The starting design is a 75-residue minibinder in which a loop joins helices 1 and 2. It adopts no well-defined position on its target, an antitoxin SocA-like Panacea domain-containing protein from Thermoplasmatales. Every structure and effect described here is computed, and none rests on a binding measurement.

Target sequence: MSMDYERKILLIGFLKYIGFNRKKIMQEDIDNRIKVQKLVYFGKALGLPLDYDFNLYLYGPYSSGLTKDYFNISDEEWANGKIDIPANVSDLLKQLKGRDALFLEIAATLHSIKTANPDASEDLLINIVTDIKSERLNGKSEAHKYVRDTFNFLKKVKLL

Starting design: DEELSAEEFIKRMVRKFKKFQKKVEKKFGDFDFPEKYQEMFNLMYSIAINSVQNGEHNSSSVDKIESKVDSLLDY

Co-folded model of the target and the binder:
Amino acid sequence: MSMDYERKILLIGFLKYIGFNRKKIMQEDIDNRIKVQKLVYFGKALGLPLDYDFNLYLYGPYSSGLTKDYFNISDEEWANGKIDIPANVSDLLKQLKGRDALFLEIAATLHSIKTANPDASEDLLINIVTDIKSERLNGKSEAHKYVRDTFNFLKKVKLL
Amino acid sequence: DEELSAEEFIKRMVRKFKKFQKKVEKKFGDFDFPEKYQEMFNLMYSIAINSVQNGEHNSSSVDKIESKVDSLLDY
Repeated sequence: MSMDYERKILLIGFLKYIGFNRKKIMQEDIDNRIKVQKLVYFGKALGLPLDYDFNLYLYGPYSSGLTKDYFNISDEEWANGKIDIPANVSDLLKQLKGRDALFLEIAATLHSIKTANPDASEDLLINIVTDIKSERLNGKSEAHKYVRDTFNFLKKVKLL
Repeated sequence: DEELSAEEFIKRMVRKFKKFQKKVEKKFGDFDFPEKYQEMFNLMYSIAINSVQNGEHNSSSVDKIESKVDSLLDY
């Protein structure tokens, strides 16, 4: 079994865990693609063996390797996909998997930047992300509060 | 080299981030771009934050980031 096959089998197990079926992954849906990227990002951050390299980009942390695997799943591979998820990781992921793509993008962006810059002040990070994501946060009248609330959620669930 | 307030430095850095994002989006679209451009976003965020934290918020730091970006886009 190749390294690429083992990684893909674990990915498929994770996709099933977060509620994807074969039909859903074959649909063209940008929100689903964003959600998968961010939920796999958090799964890896929580210690799951999801061997993808993430870098911060337009829609938050992104892995091109994940995109490649996501669009290259056969029916046989789908059937064999599985992953073990410890109960404590499962409890945290349940609080994320119901969130929309915008929330997950902002959450993953904040998590990635804070993790890479652990001494950065919360206010500095919240202000930077609010300003950079202003077009994504359309209407911006409450955009700063949205970003701050997302940051506080991450602290509450111990992801930060 | 111009000393900048932290607020003015952040505004200039945000302007550079948005300009870079637009260039990458125009060149590659939303999802199919070389990994080296992904790593540049991480670098830009880290430099902006570290410059403010270290009191190094000046025009030279802004120009350094823009120069690096331009070299990667092959102007």

Each mutant is made from, and compared with, the best design so far, called the parent sequence. Residues belong to the binder unless assigned to the target.

## Mutant 1: p.Tyr45Arg/p.Ser46Asp

Opposite charges replace two helix 2 neighbors, neither of which has assignable contacts. Predicted binding is reduced. The binder remains unplaced, so contacts cannot show which substitution is responsible.

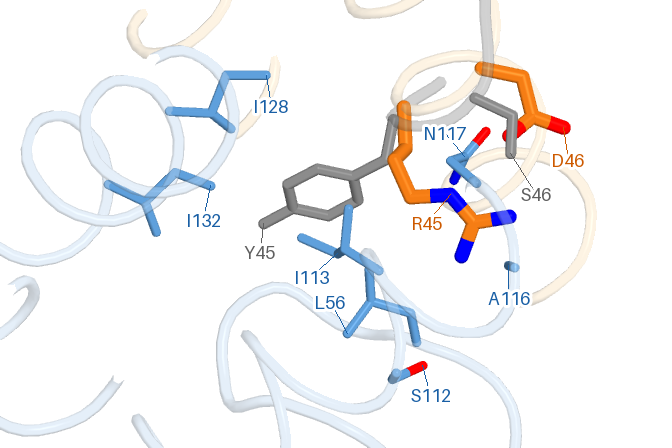
Substitutions p.Tyr45Arg/p.Ser46Asp, with old side chains gray, new ones orange, and target residues, including Leu56, Ile113 and Asn117, blue. The close-ups each come from a single predicted structure, whose polar contacts are dashed; the text goes by what most predictions agree on, which may be fewer bonds.

## Mutant 2: p.Phe41Leu

Phe41, on helix 2 and without a defined partner, becomes leucine. The exchange is computed to be unfavorable. No reliable pose emerges, and a need for the broad aromatic ring is only a conjecture.

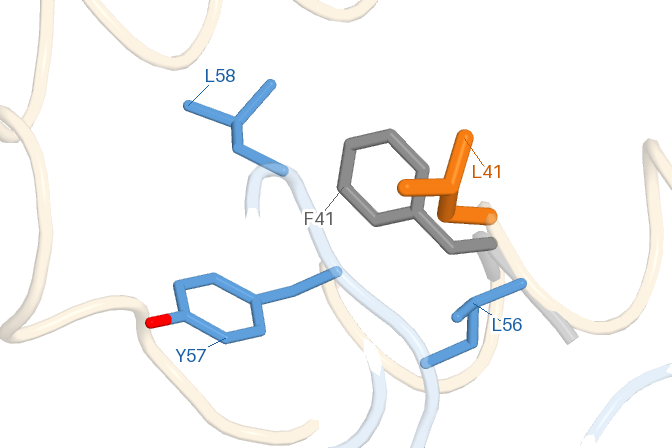
Substitution p.Phe41Leu with target Leu56, Tyr57 and Leu58.

## Mutant 3: p.Gln21Gly

Gln21 of helix 1, which has no established contacts, loses its side chain. Predicted binding is essentially unchanged, and the parent sequence stays. Gly21 grazes target Tyr57 and Leu58, probably too lightly to matter.

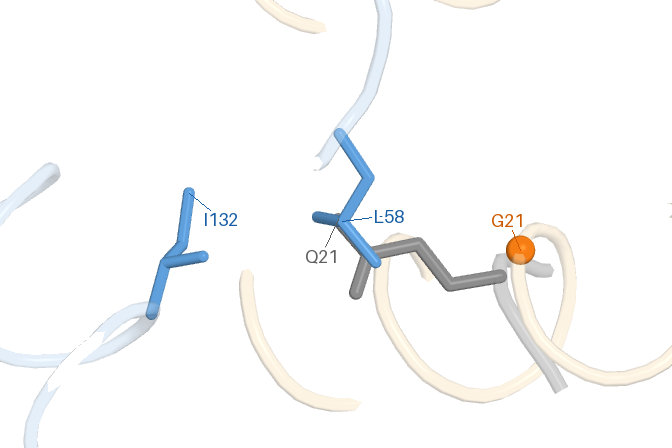
Substitution p.Gln21Gly with target Leu58 and Ile132.

## Mutant 4: p.Phe31Arg/p.Ile49Ala

Phe31 in the loop becomes charged and Ile49 on helix 2 is shortened; neither has known partners. The result is a predicted loss. Removing hydrophobic surface may be costly, but the mutant offers no dependable pose to confirm this.

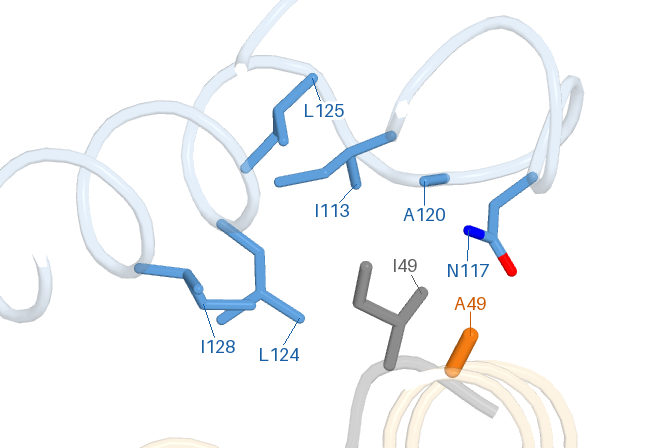
Substitution p.Ile49Ala with target Ile113, Asn117, Leu124 and Ile128.

## Mutant 5: p.Val52Ser

A small polar serine replaces Val52 of helix 2, whose contacts are undefined. The computed effect is about neutral, and the substitution is not retained. Ser52 rests against target Leu124, a nonpolar side chain with little to offer a hydroxyl.

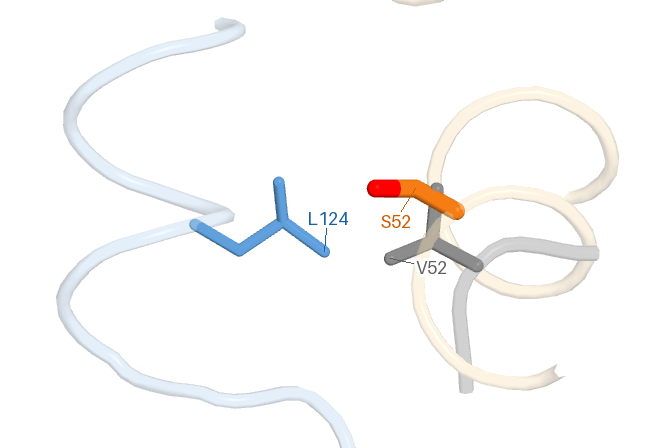
Substitution p.Val52Ser with target Leu124.

## Mutant 6: p.Ile49Gln

Ile49, still without assigned partners, takes a polar amide side chain. Predicted binding is weaker. The placement stays uncertain, but this result and mutant 4 are both consistent with a need for hydrophobic bulk here.

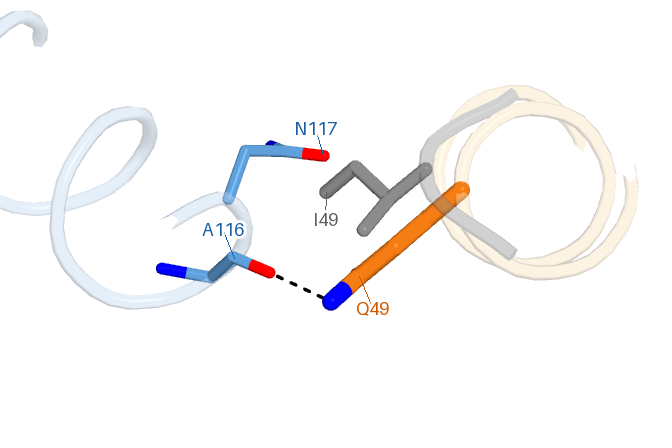
Substitution p.Ile49Gln with target Ala116 and Asn117, the old binder overlaid on the new pose.

## Mutant 7: p.Val24Phe

On helix 1, Val24, with no identifiable contacts, is enlarged to phenylalanine. Predicted binding stays about level, leaving the starting design as the parent sequence. The added ring does not settle the binder onto the target.

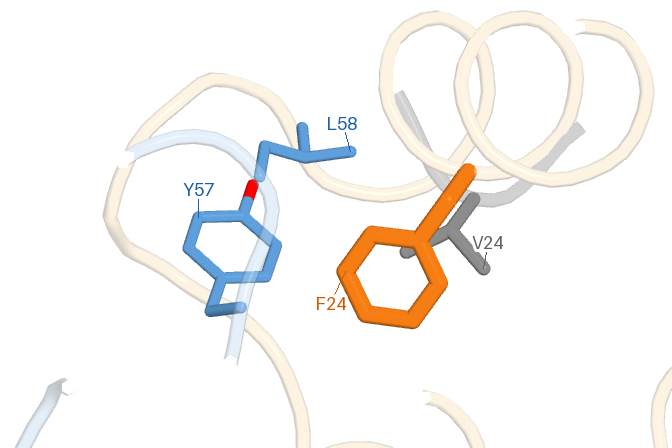
Substitution p.Val24Phe with target Tyr57 and Leu58.

## Mutant 8: p.Glu25Arg/p.Glu35Asp/p.Phe41Tyr

Glu25 on helix 1 reverses its charge, while on helix 2 Glu35 shortens and Phe41 acquires a hydroxyl. None has defined contacts beforehand. Predicted binding is improved, and this mutant becomes the parent sequence.

A defined pose now appears. Tyr41 lies against target Leu56 and Tyr57, Asp35 hydrogen-bonds to target Ser64, and Arg25 brushes target Leu58 and Tyr59. An aromatic ring plausibly suits this leucine- and tyrosine-rich target loop, although no single substitution can be credited.

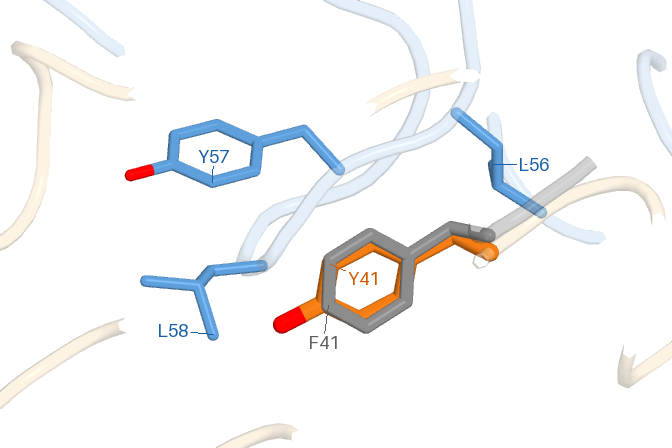
Substitution p.Phe41Tyr with target Leu56, Tyr57 and Leu58.

## Mutant 9: p.Phe31Gln/p.Gln53Ile

Phe31 nestles among target Ile30, Arg33, Tyr59 and Tyr62, with a backbone hydrogen bond to the last. Gln53, on helix 2, touches target Ala120 and Leu124 and hydrogen-bonds to the backbone of target Ser121. Replacing both produces a large predicted loss. The defined pose disappears, perhaps because glutamine cannot reproduce the ring's packing, though the two effects are not separated.

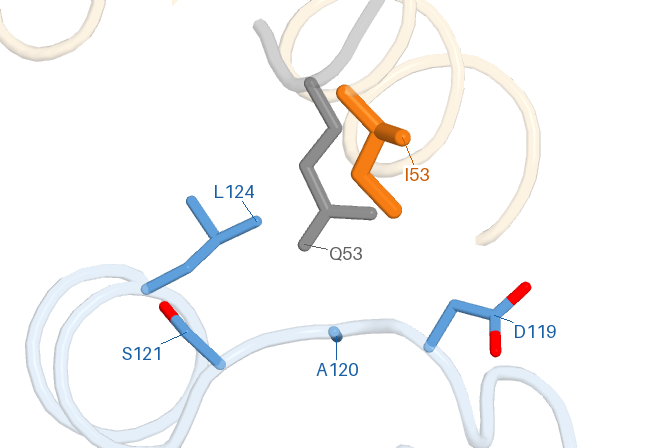
Substitution p.Gln53Ile with target Asp119, Ala120, Ser121 and Leu124.

## Mutant 10: p.Ile10Val/p.Lys18Arg/p.Gln21Met

All three positions lie on helix 1. Ile10 contacts target Leu124 and Ile128, and Gln21 meets target Leu58. Lys18 touches target Ile132 and hydrogen-bonds to the target's Ser134 and Asp131 backbone. The combination is computed to be unfavorable.

Val10 now meets target Ile128 and Asp131, Arg18 keeps only the bond to target Ser134, and Met21 stays on target Leu58. Gly29 and Gln53 also lose hydrogen bonds, suggesting a shift across the interface.

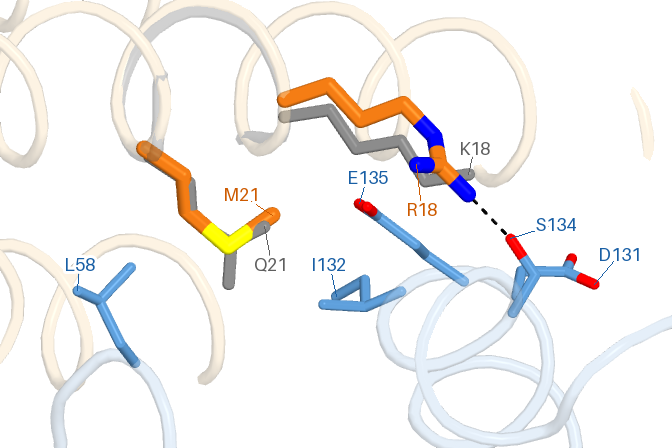
Substitutions p.Lys18Arg/p.Gln21Met with target Leu58, Asp131, Ile132 and Ser134.

## Mutant 11: p.Tyr45Met/p.Gln53Val

Tyr45 sits among target Leu56, Ile113, Ile128 and Ile132, while Gln53 reaches target Ala120, Ser121 and Leu124. With methionine and valine in their places, predicted binding is stronger, and both are carried forward.

Met45 keeps the same four partners, Val53 lies against target Asp119, and Gln38 gains hydrogen bonds to the backbones of target Asn55 and Tyr62. The hydrogen bonds from positions 29 and 53 are lost. Flexible, nonpolar methionine may fit the aliphatic patch better and let helix 2 settle, but valine could equally contribute.

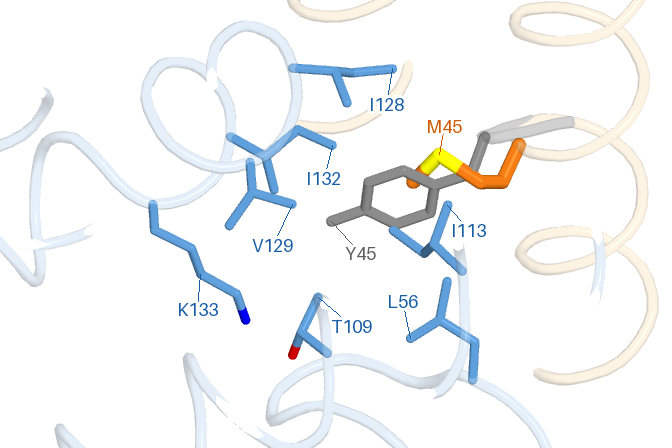
Substitution p.Tyr45Met with target Leu56, Ile113, Ile128 and Ile132.

## Mutant 12: p.Asp32Lys

Asp32, a loop residue with no persistent target contact, has its charge reversed. Predicted binding is reduced. Lys32 finds no lasting partner either, yet both Gln38 hydrogen bonds vanish and Met45 leaves target Ile113. The effect seems indirect, possibly through altered loop shape or repulsion from target Arg33.

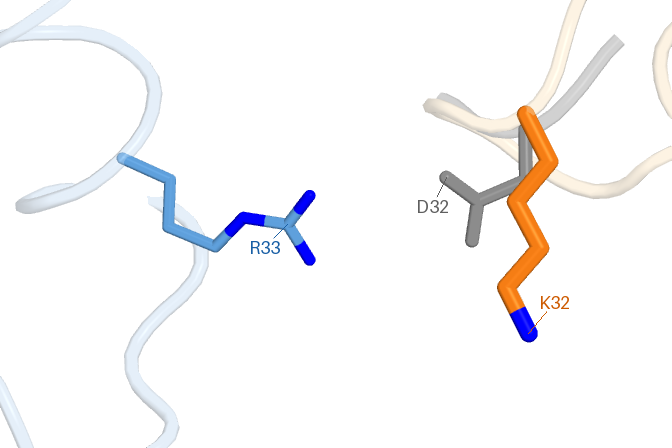
Substitution p.Asp32Lys with target Arg33.

## Mutant 13: p.Phe31Ile

Isoleucine replaces the ring held between target Ile30, Arg33, Tyr59 and Tyr62. A predicted loss follows. Ile31 preserves the backbone hydrogen bond to target Tyr62 but packs only against target Arg33, and both Gln38 bonds are lost. As the arginine and glutamine mutants also suggest, this site appears to need a broad aromatic side chain.

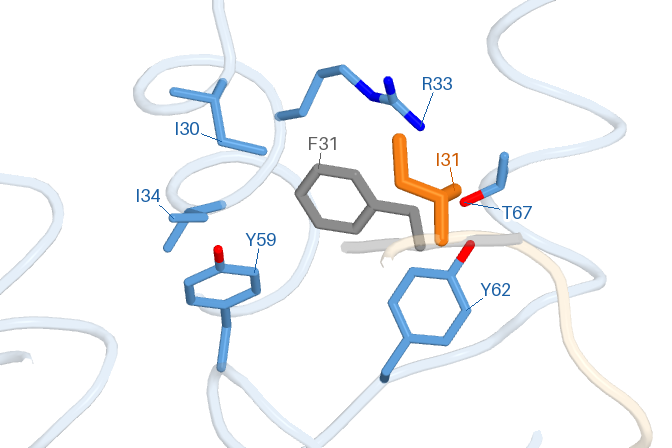
Substitution p.Phe31Ile with target Ile30, Arg33, Tyr59 and Tyr62.

## Mutant 14: p.Gln21Asn/p.Ile49Thr

Gln21, against target Leu58, is shortened, and Ile49, against target Asn117, becomes smaller and more polar. Predicted binding is much weaker. The binder can no longer be placed reliably. Threonine is the likelier cause, since the starting design tolerates glycine at 21 but not glutamine at 49.

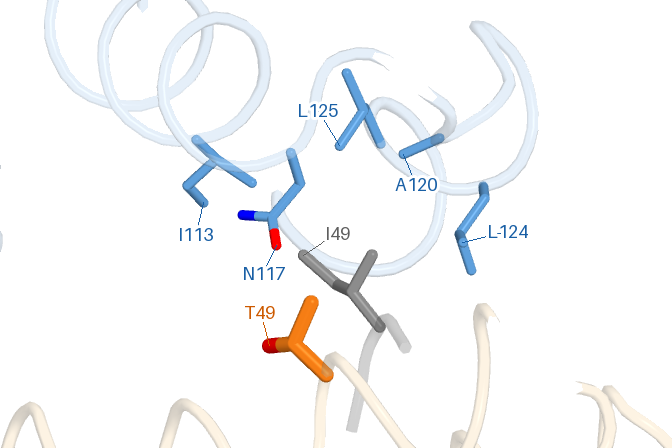
Substitution p.Ile49Thr overlaid on the parent sequence's pose, with target Ile113, Asn117 and Leu124.

## Mutant 15: p.Phe33Met/p.Val52Leu

Loop residue Phe33 leans on target Tyr57, and Val52 on target Leu124. Exchanging them for other hydrophobic residues is computed to be unfavorable. Both contacts survive, but the two Gln38 hydrogen bonds do not, so side-chain shape may govern how the binder seats.

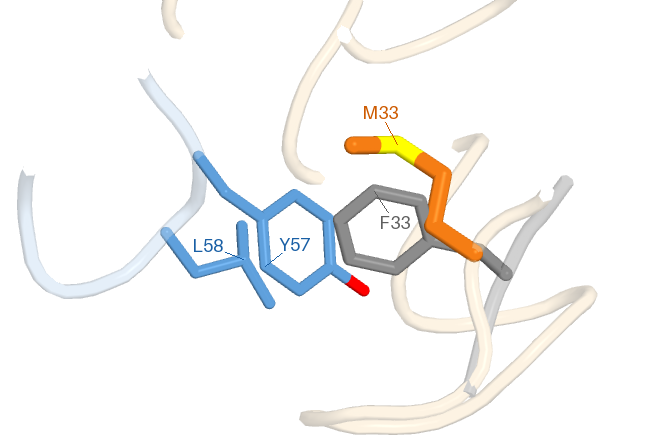
Substitution p.Phe33Met with target Tyr57 and Leu58.

## Mutant 16: p.Ser46Asp

Ser46, which only skims target Asn117, becomes acidic. Predicted binding is effectively unchanged, and serine is kept. Asp46 makes the same marginal contact, implying a peripheral position. This points to Arg45 as the difficulty in mutant 1, although the backgrounds differ.

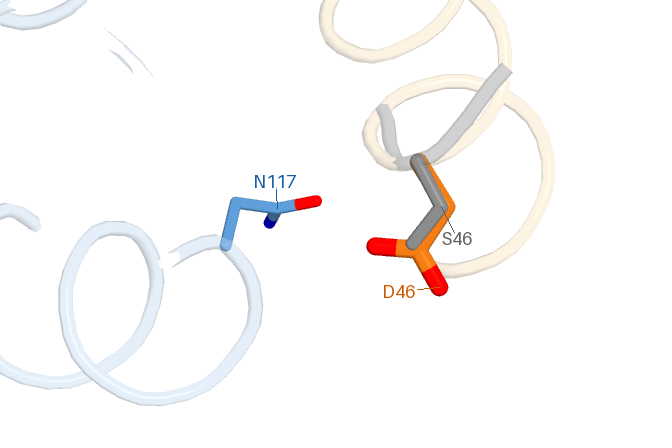
Substitution p.Ser46Asp with target Asn117.

## Mutant 17: p.Phe17Tyr/p.Gly29Asp

Phe17 of helix 1, resting on target Ile132, gains a hydroxyl, and loop residue Gly29, now without a stable contact, gains an acidic side chain. Predicted binding is sharply reduced. Tyr17 retains its partner and Asp29 grazes target Tyr57, while Gln38 loses both hydrogen bonds. A buried hydroxyl or a more restricted loop could be responsible.

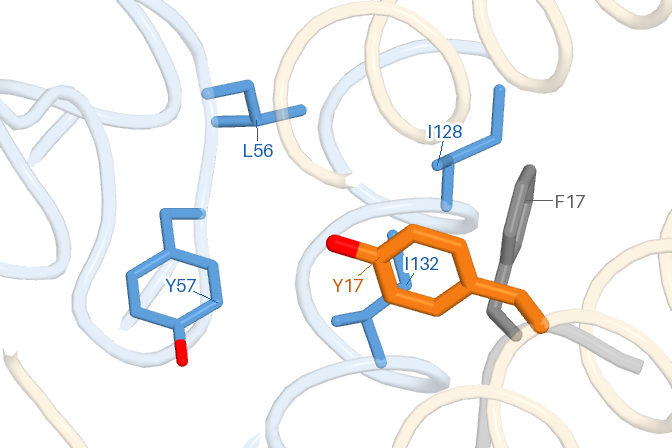
Substitution p.Phe17Tyr with target Leu56, Tyr57, Ile128 and Ile132.

## Mutant 18: p.Val14Ala

Val14 on helix 1, in contact with target Asp131 and Ile132, is trimmed to a methyl group. The predicted gain is large, and the substitution is retained.

Ala14 keeps both partners, while Tyr41 adds target Leu58 and Ile49 adds target Ile113 and Leu124. In exchange, Lys18 releases target Asp131 and Ile132, and Met45 leaves target Ile128. The smaller, helix-favoring alanine probably lets the binder seat more snugly against the target's helices.

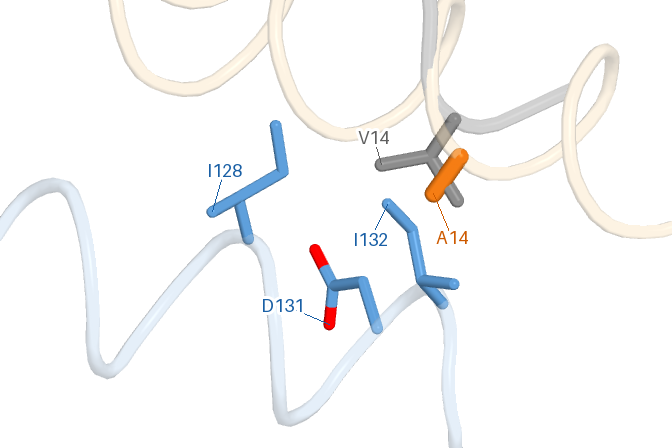
Substitution p.Val14Ala with target Ile128, Asp131 and Ile132.

## The final design and the target's preferences

Mutant 18 is the best design, carrying p.Val14Ala/p.Glu25Arg/p.Glu35Asp/p.Phe41Tyr/p.Tyr45Met/p.Gln53Val. Its predicted binding is far stronger than that of the starting design, and its interface is modelled with confidence.

Final design: DEELSAEEFIKRMARKFKKFQKKVRKKFGDFDFPDKYQEMYNLMMSIAINSVVNGEHNSSSVDKIESKVDSLLDY

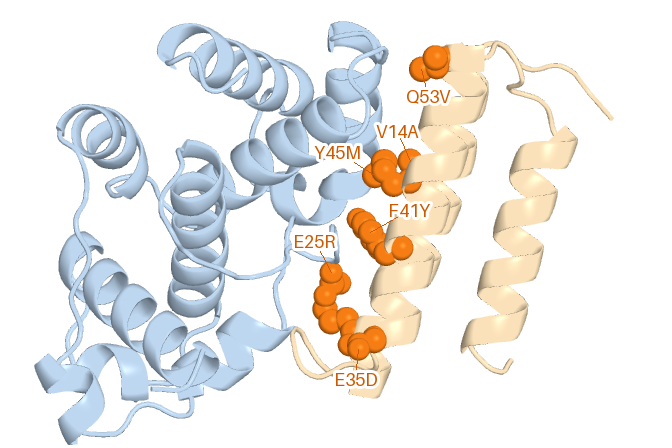
The final complex, with the target pale blue, the binder pale orange, and side chains that differ from the start as orange spheres.

The predictions favor a binder that covers two surfaces. The target's tyrosine-rich loop takes aromatic side chains at binder positions 31, 33, 37 and 41, with the amides Gln38 and Asn42 bonding to its backbone. The target's helical face takes nonpolar residues: Ile10, Phe17, Met45, Ile49, Val52 and Val53, with a small alanine at 14. Polar contacts complete the interface, as Lys18 bonds to target Ser134, Asp30 and Arg25 bond to target Tyr59, and Arg25 forms a salt bridge with target Glu135.

Single substitutions argue against aliphatic replacements at 31 or 41, a polar residue at 49, lysine at 32 and the bulk of valine at 14. Changes in the binder's loop deserve particular caution, because their predicted losses repeatedly coincide with the disappearance of the Gln38 hydrogen bonds.